The target is a peptidase from Streptomyces; the sequence shown may be only one domain of it.

Target sequence: MSVENESSQVQSLSGDAGPTFPTAPGYRVNVRSGPGTNYPIIDSIPAGGYVTIRCQCSGTTVSGPYGTTDLWDCVGNGRFVSDAYVHTGSDGYVAPHCG

Starting antibody, VH and VL: VH: QVQLQQSDAELVKPGASVKISCKASGYTFTNHWIHWAKQKPEQGLEWIGYIDPQNGNTKYNEKFKGKATLTADKSSSTAYMQLNSLTSEDSAVYFCKRGHFEHWGQGTTLTVSS VL: DIQMTQSPASLSVSVGETVTITCRASENIDGYVAWYQQKQGKSPQLLVYALDILEDGVPSRFSGSGSGTQYSLKINSLQSEDFGSYYCQHFFNYPYTFGGGTRLEIK

Folding the sequences together gives this model.
């Protein structure tokens, strides 16, 4: 009988990851391969989800529940979501530029 | 024009409680978090925590758990910080701030005098 | 908790000089740093956020830089209005601690 510890998938919330933010309540949020709606959708974040923002950059403009913006959040290697759907509690950048 | 207007200075006795208000205007209140900070005279700043007015979720600096309670009232666009069991160590200027970096309230001076 | 060690604690300089204020984080903070200026009796005012982004209206003589655990605020060609206190703050994880501050005074 294997008892998998689901908490083993929970990374340390301090020291190992950048800040984590909820995505807009009630929205499934597209994850794209680059900072724009011109990049393929590669995944989605179900409603009630969270992201860890590694860096932010400009891309295509998106309108969403948190406004109209060209800001995109890098949430993993080659994984981007529009900041219009991420509740950072602030306008604009909260993370350094992606480079 | 974003504005955070804090309640007036307070002079209180040890053991009392105080509730400092932070009235927001000039933006959509529920789209931004309200952070709180403490500054003792001639000392640095300490981060107390934040509240997300959209859902009431809070995050506290462990140092202030049990000391501070953060709430928000969407209908009045006002955030509150209650400080309990006051001692002279709680004498400070307290700031509210919209979001991670800007905009700051004007500060509320709390003096706890025995 | 991540400690932010800010140096120097105070600095006496002349108008026109270049000043560098540093913050050392006890752990990597990946550029999640902001810098504030505070005049006596006033609220802090944002200068630089997200490592090196200047807040609108802040003069270009201010700049932020750094990586890993080492971060700096630089003020080129100091002006008389630049005297006051300066603080760094990190936003990498909770709690979002401040540096101890730097008091910048006229020599």
């Amino acid at each position: 009988m294997s008892v998998e510890n689901e908490s083993s998938q929970v990374q340390s919330l301090s020291g190992d990851a950048g800040p984590t933010f909820p995505t807009a309540p009630g929205y499934r949020v597209n994850v794209r391969s680059g900072p724009g709606t011109n990049y393929p959708i590669i995944d989605s974040i179900p409603a009630g989800g969270y992201v860890t923002i590694r860096c932010q950059c400009s891309g295509t403009t998106v309108s969403g529940p948190y406004g109209t913006t060209d800001l995109w959040d890098c949430v993993g290697n080659g994984r981007f979501v529009s900041d219009a759907y991420v509740h950072t509690g602030s306008d604009g950048y909260v993370a350094p530029h992606c480079g | 024009q974003v504005q955070l207007q804090q309640s007036d200075a307070e002079l209180v006795k040890p053991g009392a409680s105080v509730k400092i208000s932070c009235k927001a205007s000039g933006y959509t209140f529920t789209n931004h978090w309200i952070h709180w900070a403490k500054q003792k005279p001639e000392q640095g700043l300490e981060w107390i925590g934040y509240i997300d007015p959209q859902n009431g979720n809070t995050k506290y600096n462990e140092k202030f758990k049990g000391k501070a309670t953060l709430t928000a009232d969407k209908s009045s666009s006002t955030a509150y910080m209650q400080l309990n069991s006051l001692t002279s160590e709680d004498s400070a200027v307290y700031f509210c701030k919209r979001g991670h970096f800007e905009h700051w309230g004007q500060g509320t001076t709390l003096t706890v005098s025995s | 908790d991540i400690q932010m060690t800010q140096s120097p604690a105070s600095l006496s300089v002349s108008v026109g000089e270049t000043v560098t204020i540093t913050c050392r984080a006890s752990e990597n903070i990946d550029g999640y740093v902001a810098w504030y200026q505070q005049k006596q009796g006033k609220s802090p005012q944002l200068l630089v956020y997200a490592l090196d982004i200047l807040e609108d209206g802040v003069p270009s003589r201010f700049s932020g830089s750094g990586s890993g655990t080492q971060y700096s605020l630089k003020i080129n060609s100091l002006q008389s209005e630049d005297f006051g206190s300066y603080y760094c703050q990190h936003f990498f994880n909770y709690p979002y601690t401040f540096g101890g501050g730097t008091r910048l005074e006229i020599k």

The structures and the effect of every sequence change described here were computed with a structure prediction model, not measured in a laboratory.

The first step put isoleucine in place of VH Phe101, and the edit scored far below the starting design. Phe101 sits in CDR-H3 (residues are numbered sequentially along each chain) and had packed on the target's Val94. With isoleucine there, the model settled on no pose it could trust, so no new contacts can be read. Isoleucine is also greasy, so the likelier loss is the broad aromatic ring. The starting design remained the parent sequence.

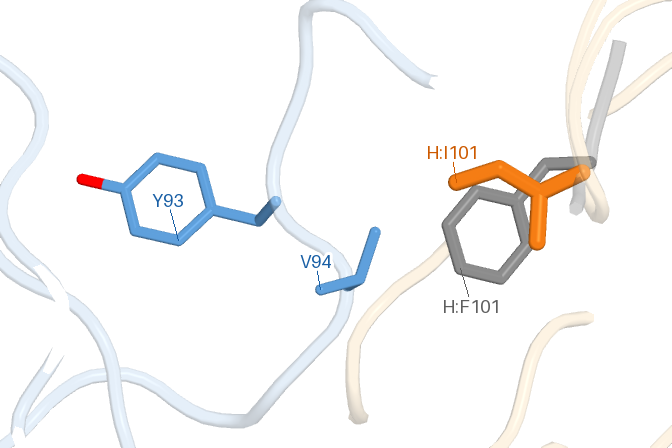
VH Phe101 (gray) and the isoleucine replacing it (orange), with target residues Tyr93 and Val94 in blue. These views use one predicted model apiece and draw its polar contacts as dashes; the text goes by what most predictions agree on, which may be fewer bonds.

Next came methionine in place of VL Phe92, in CDR-L3. The modelled interaction got much weaker, and the edit was dropped. Phe92 had packed on Gly15, Ala17 and Gly18 in a target loop, whereas the methionine version gave no dependable pose. Methionine is hydrophobic too, so here again the missing aromatic ring may be what mattered.

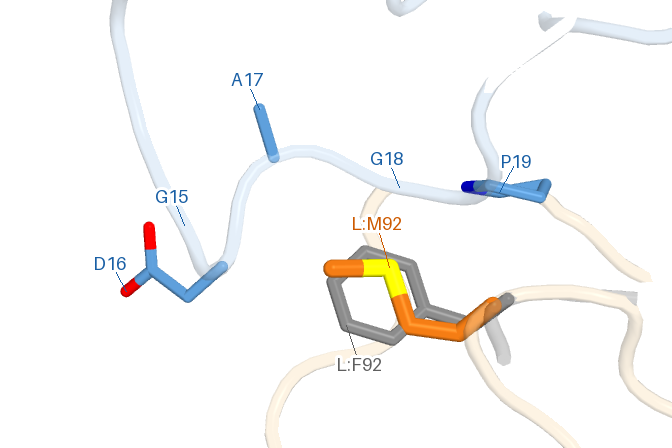
VL Phe92 and its methionine replacement, with target residues Gly15, Asp16, Ala17, Gly18 and Pro19.

The third step tried proline in place of VL Phe91, the neighboring CDR-L3 residue. Predicted affinity was far lower, so the parent sequence stood. Phe91 had only grazed the target's Pro19, too slight a contact to explain such a drop, and the model gave no reliable pose for the variant. Proline restricts the backbone, which may have disturbed the loop itself.

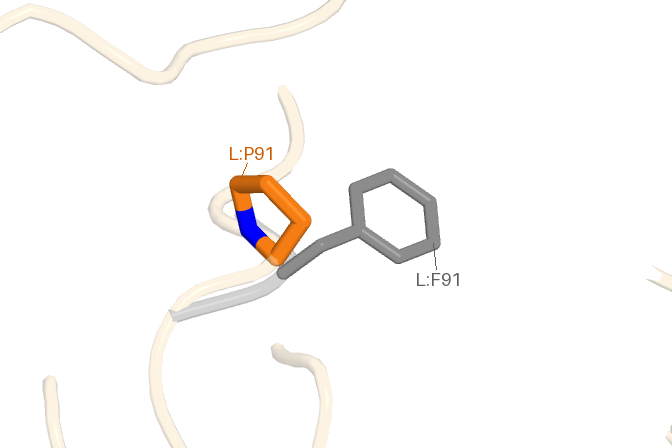
VL Phe91 and its proline replacement, with the variant laid onto the earlier design's pose and no target residue close enough to be drawn.

Lysine in place of VH Arg98, in CDR-H3, was the fourth edit. It scored above the parent sequence and was carried forward. Arg98 had formed a salt bridge with the target's Asp91, and Lys98 formed one as well. Around it, VH Glu102 gained hydrogen bonds to Ser90 and to the backbone of Asp91 and packed on Ser90, while the His100 side chain lost its hydrogen bond to Ser90 and VL Tyr49 stopped packing on Tyr93. The positive charge was kept, so the gain may come from the rearranged neighbors.

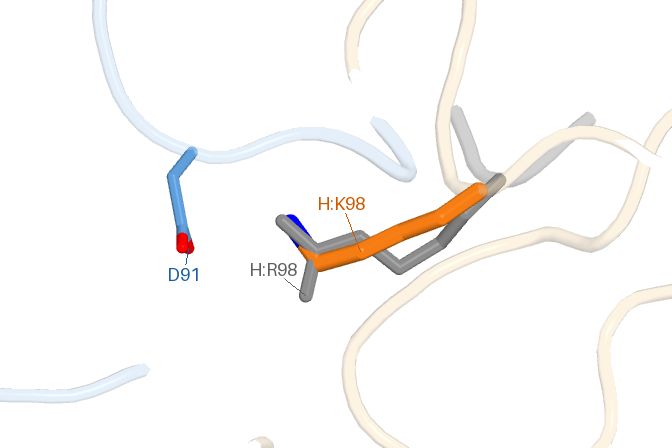
VH Arg98 and its lysine replacement, with target residue Asp91.

With Lys98 in the parent sequence, the fifth step placed serine at VH His100, also in CDR-H3. Computed binding went down sharply, and the edit was not kept. The His100 side chain had hydrogen-bonded to the backbone of Thr88 and packed on Val94, while its own backbone hydrogen-bonded to Ser90. No confident arrangement came back with serine, which is probably too small to cover the same ground.

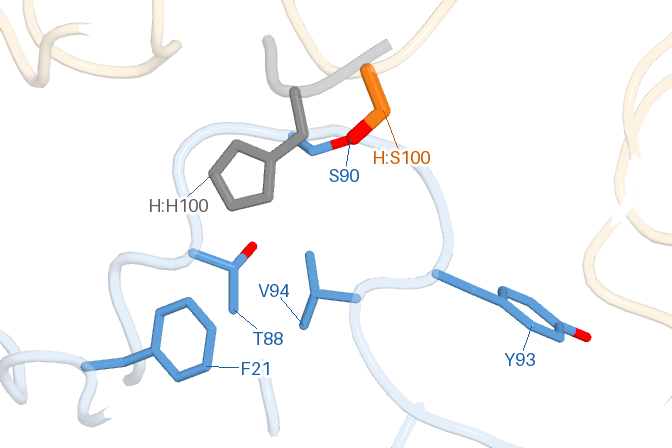
VH His100 and its serine replacement, with target residues Phe21, Thr88, Ser90, Tyr93 and Val94.

The sixth step moved to CDR-H2, with isoleucine in place of VH Asp52. Predicted binding was improved, and this edit joined Lys98 in the parent sequence. Asp52 had hydrogen-bonded to the target's His87 and packed on it; Ile52 made only slight contact there. VH Trp33 also lost a hydrogen bond to His87, while the backbone of VH Asn31 gained one. On paper that is a net loss of contacts, so they don't explain the gain. It does suggest that a charged, hydrogen-bonding side chain wasn't needed at position 52.

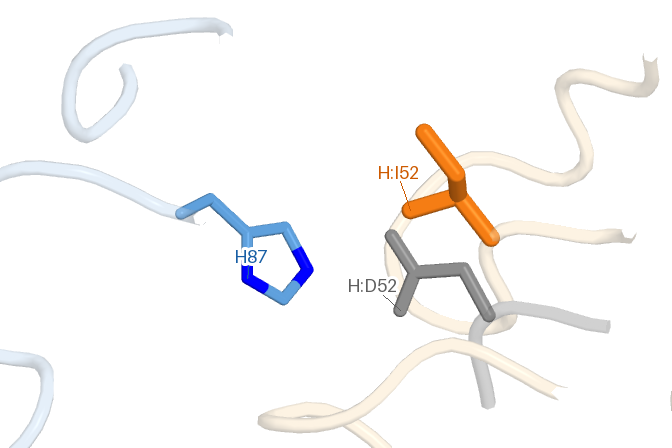
VH Asp52 and its isoleucine replacement, with target residue His87.

Tryptophan in place of VL Ala50, in CDR-L2, was tried seventh. The edit scored far below the parent sequence, which stayed as it was. Ala50 had packed on the target's Tyr93 and Ala95. With tryptophan the model lost any clear placement, perhaps because so large a side chain didn't fit where a small one had sat against the target.

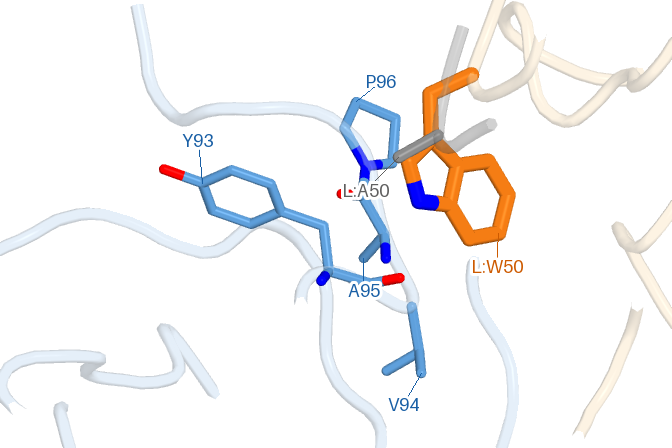
VL Ala50 and its tryptophan replacement, with target residues Tyr93, Val94, Ala95 and Pro96.

Step eight introduced leucine in place of VH Thr58, in CDR-H2. Predicted affinity was essentially unchanged, so the parent sequence was retained. Neither threonine nor leucine held a steady contact with the target, which fits a position at the margin of the interface.

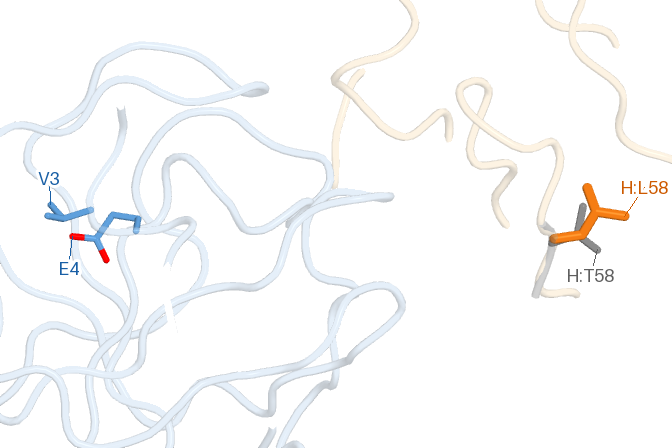
VH Thr58 and its leucine replacement, with target residues Val3 and Glu4.

The ninth step returned to VL Ala50, this time with proline. Predicted binding was again greatly reduced, and the alanine stayed. Pro50 still packed on Tyr93 and Ala95 and even added Pro96, but the whole pose shifted: VH Phe101 came off Val94, and VL Ile53 came off Tyr93. Proline is not bulky, so size alone can't account for both failures here; its rigidity may have played a part.

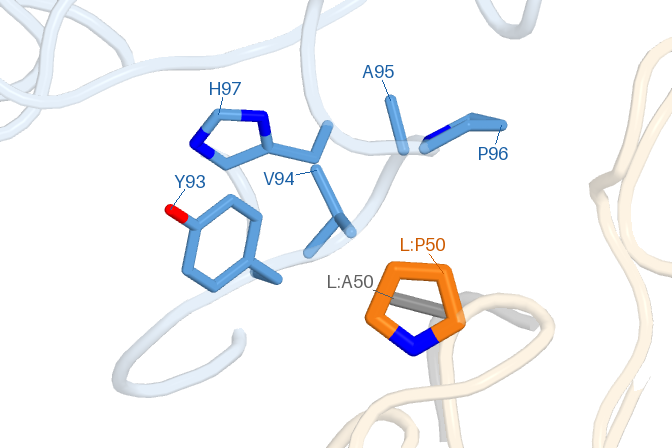
VL Ala50 and its proline replacement, with target residues Tyr93, Val94, Ala95, Pro96 and His97.

In the tenth step, asparagine took the place of VL Gly31 in CDR-L1. The modelled interaction became weaker, and the edit was left out. Gly31 had just brushed the target's Pro96, while Asn31 packed on it. The added contact doesn't explain the decline, though a polar side chain against a proline may offer little in return.

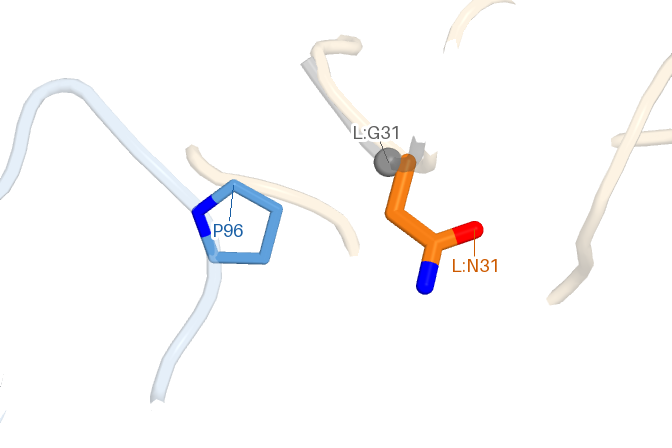
VL Gly31 and its asparagine replacement, with target residue Pro96.

Aspartate in place of VH Gly56, in CDR-H2, made up step eleven. It scored about level with the parent sequence, which was kept. Neither residue had a steady target contact, so even a new negative charge had little to act on.

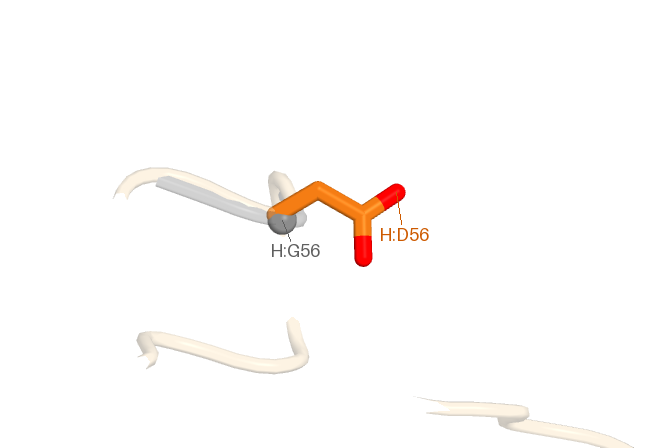
VH Gly56 and its aspartate replacement, with no target residue close enough to be drawn.

The twelfth edit was histidine in place of VH Gly99, in CDR-H3 between Lys98 and His100. Computed binding fell steeply, and glycine stayed. Gly99 had lightly touched the target's Gly89 and Ser90, and with histidine no trustworthy pose emerged. There may simply have been no room for a side chain that close to the target.

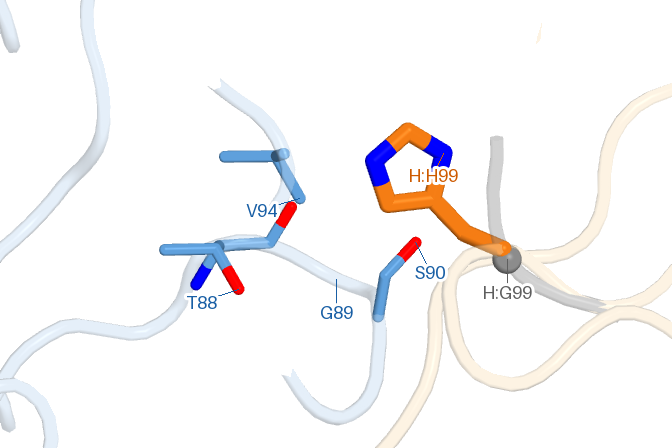
VH Gly99 and its histidine replacement, with the variant laid onto the earlier design's pose and target residues Thr88, Gly89, Ser90 and Val94.

Step thirteen set tryptophan in place of VL Tyr96, in CDR-L3. Predicted affinity was much lower, and the parent sequence carried on without it. Tyr96 had barely met the target's Pro19, and Trp96 had no steady contact at all. The changes lay elsewhere: VH His100 now packed on Ser90 and VL Tyr32 hydrogen-bonded to the backbone of Arg54, but VH Phe101 lost Val94, VH Glu102 lost its packing on Ser90, and VL Phe92 lost Gly18. The larger ring may have displaced its neighbors.

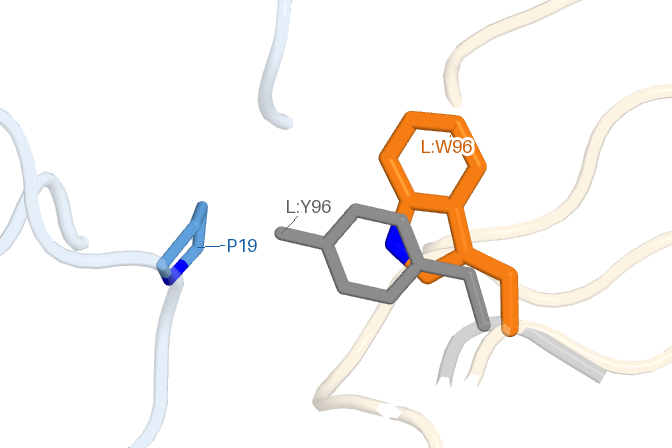
VL Tyr96 and its tryptophan replacement, with target residue Pro19.

The fourteenth step revisited VL Phe92, now with lysine. The edit scored below the parent sequence and was not adopted. Phe92 had been packing on Ala17 and Gly18; Lys92 made only glancing contact with Gly18 and Pro19. A charged, flexible chain is a poor substitute for an aromatic ring on such a small, uncharged surface, which would fit the loss.

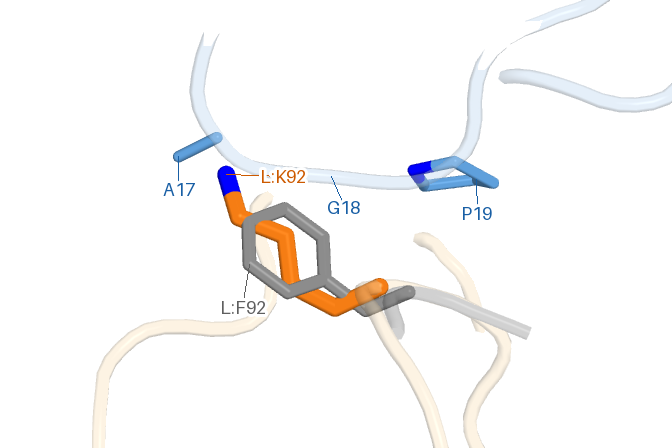
VL Phe92 and its lysine replacement, with target residues Ala17, Gly18 and Pro19.

Step fifteen put asparagine in place of VH Trp33, in CDR-H1. Predicted binding was severely reduced, and tryptophan remained. Trp33 had packed on Phe21, His87, Thr88 and Gly89, and its backbone had hydrogen-bonded with the backbone of Gly89. The asparagine version had no confident pose. A small polar side chain probably can't replace that much aromatic surface.

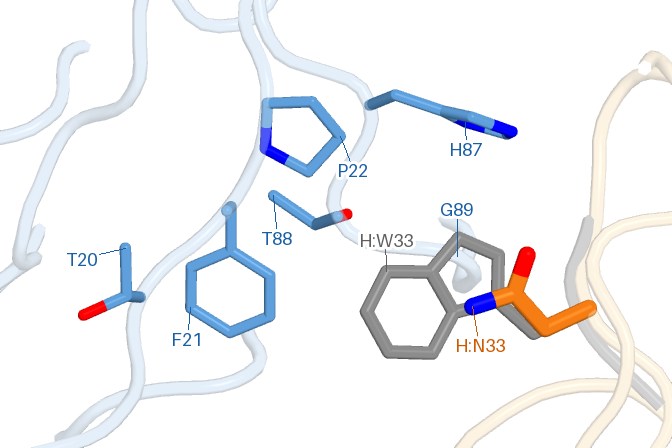
VH Trp33 and its asparagine replacement, with the variant laid onto the earlier design's pose and target residues Thr20, Phe21, Pro22, His87, Thr88 and Gly89.

That was the last step. The best design overall is therefore the starting antibody with two edits, lysine at VH 98 and isoleucine at VH 52. It was predicted to be far better than the start, though the model was only moderately confident in its interface.

Final design, VH and VL: VH: QVQLQQSDAELVKPGASVKISCKASGYTFTNHWIHWAKQKPEQGLEWIGYIIPQNGNTKYNEKFKGKATLTADKSSSTAYMQLNSLTSEDSAVYFCKKGHFEHWGQGTTLTVSS VL: DIQMTQSPASLSVSVGETVTITCRASENIDGYVAWYQQKQGKSPQLLVYALDILEDGVPSRFSGSGSGTQYSLKINSLQSEDFGSYYCQHFFNYPYTFGGGTRLEIK

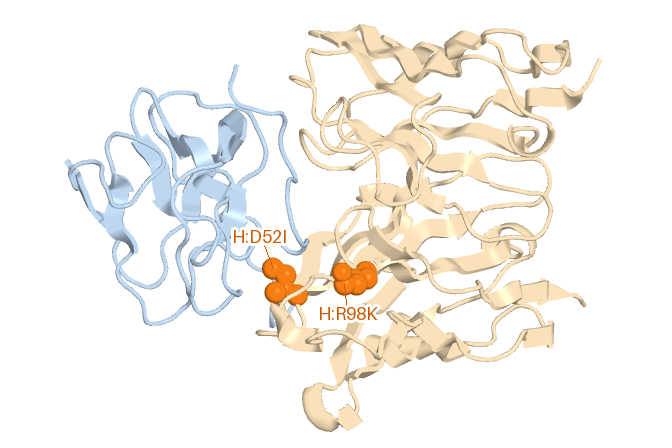
The whole final complex, with the target in pale blue, the binder in pale orange and the side chains that differ from the start as orange spheres.

Taken together, the predictions favored a binder that lays aromatic side chains against this target. VH Trp33 covered Phe21 and the stretch from His87 to Gly89, VH Phe101 met Val94, and VL Phe92 rested on Ala17 and Gly18. Smaller, non-aromatic or charged replacements at these positions all did worse. VH 98 called for a positive charge facing Asp91, with lysine preferred to arginine, and VH 100 favored histidine over serine. At VH 52, isoleucine was preferred to aspartate, for reasons the contacts leave open.

The tight spots were best left small: alanine at VL 50, where both tryptophan and proline failed, and glycine at VH 99 and VL 31. Proline at VL 91 and tryptophan at VL 96 were also predicted to be costly, although the residues they replaced hardly touched the target, so a CDR-L3 position can matter without much direct contact. VH 56 and VH 58 tolerated the one change tried at each, but offered no gain.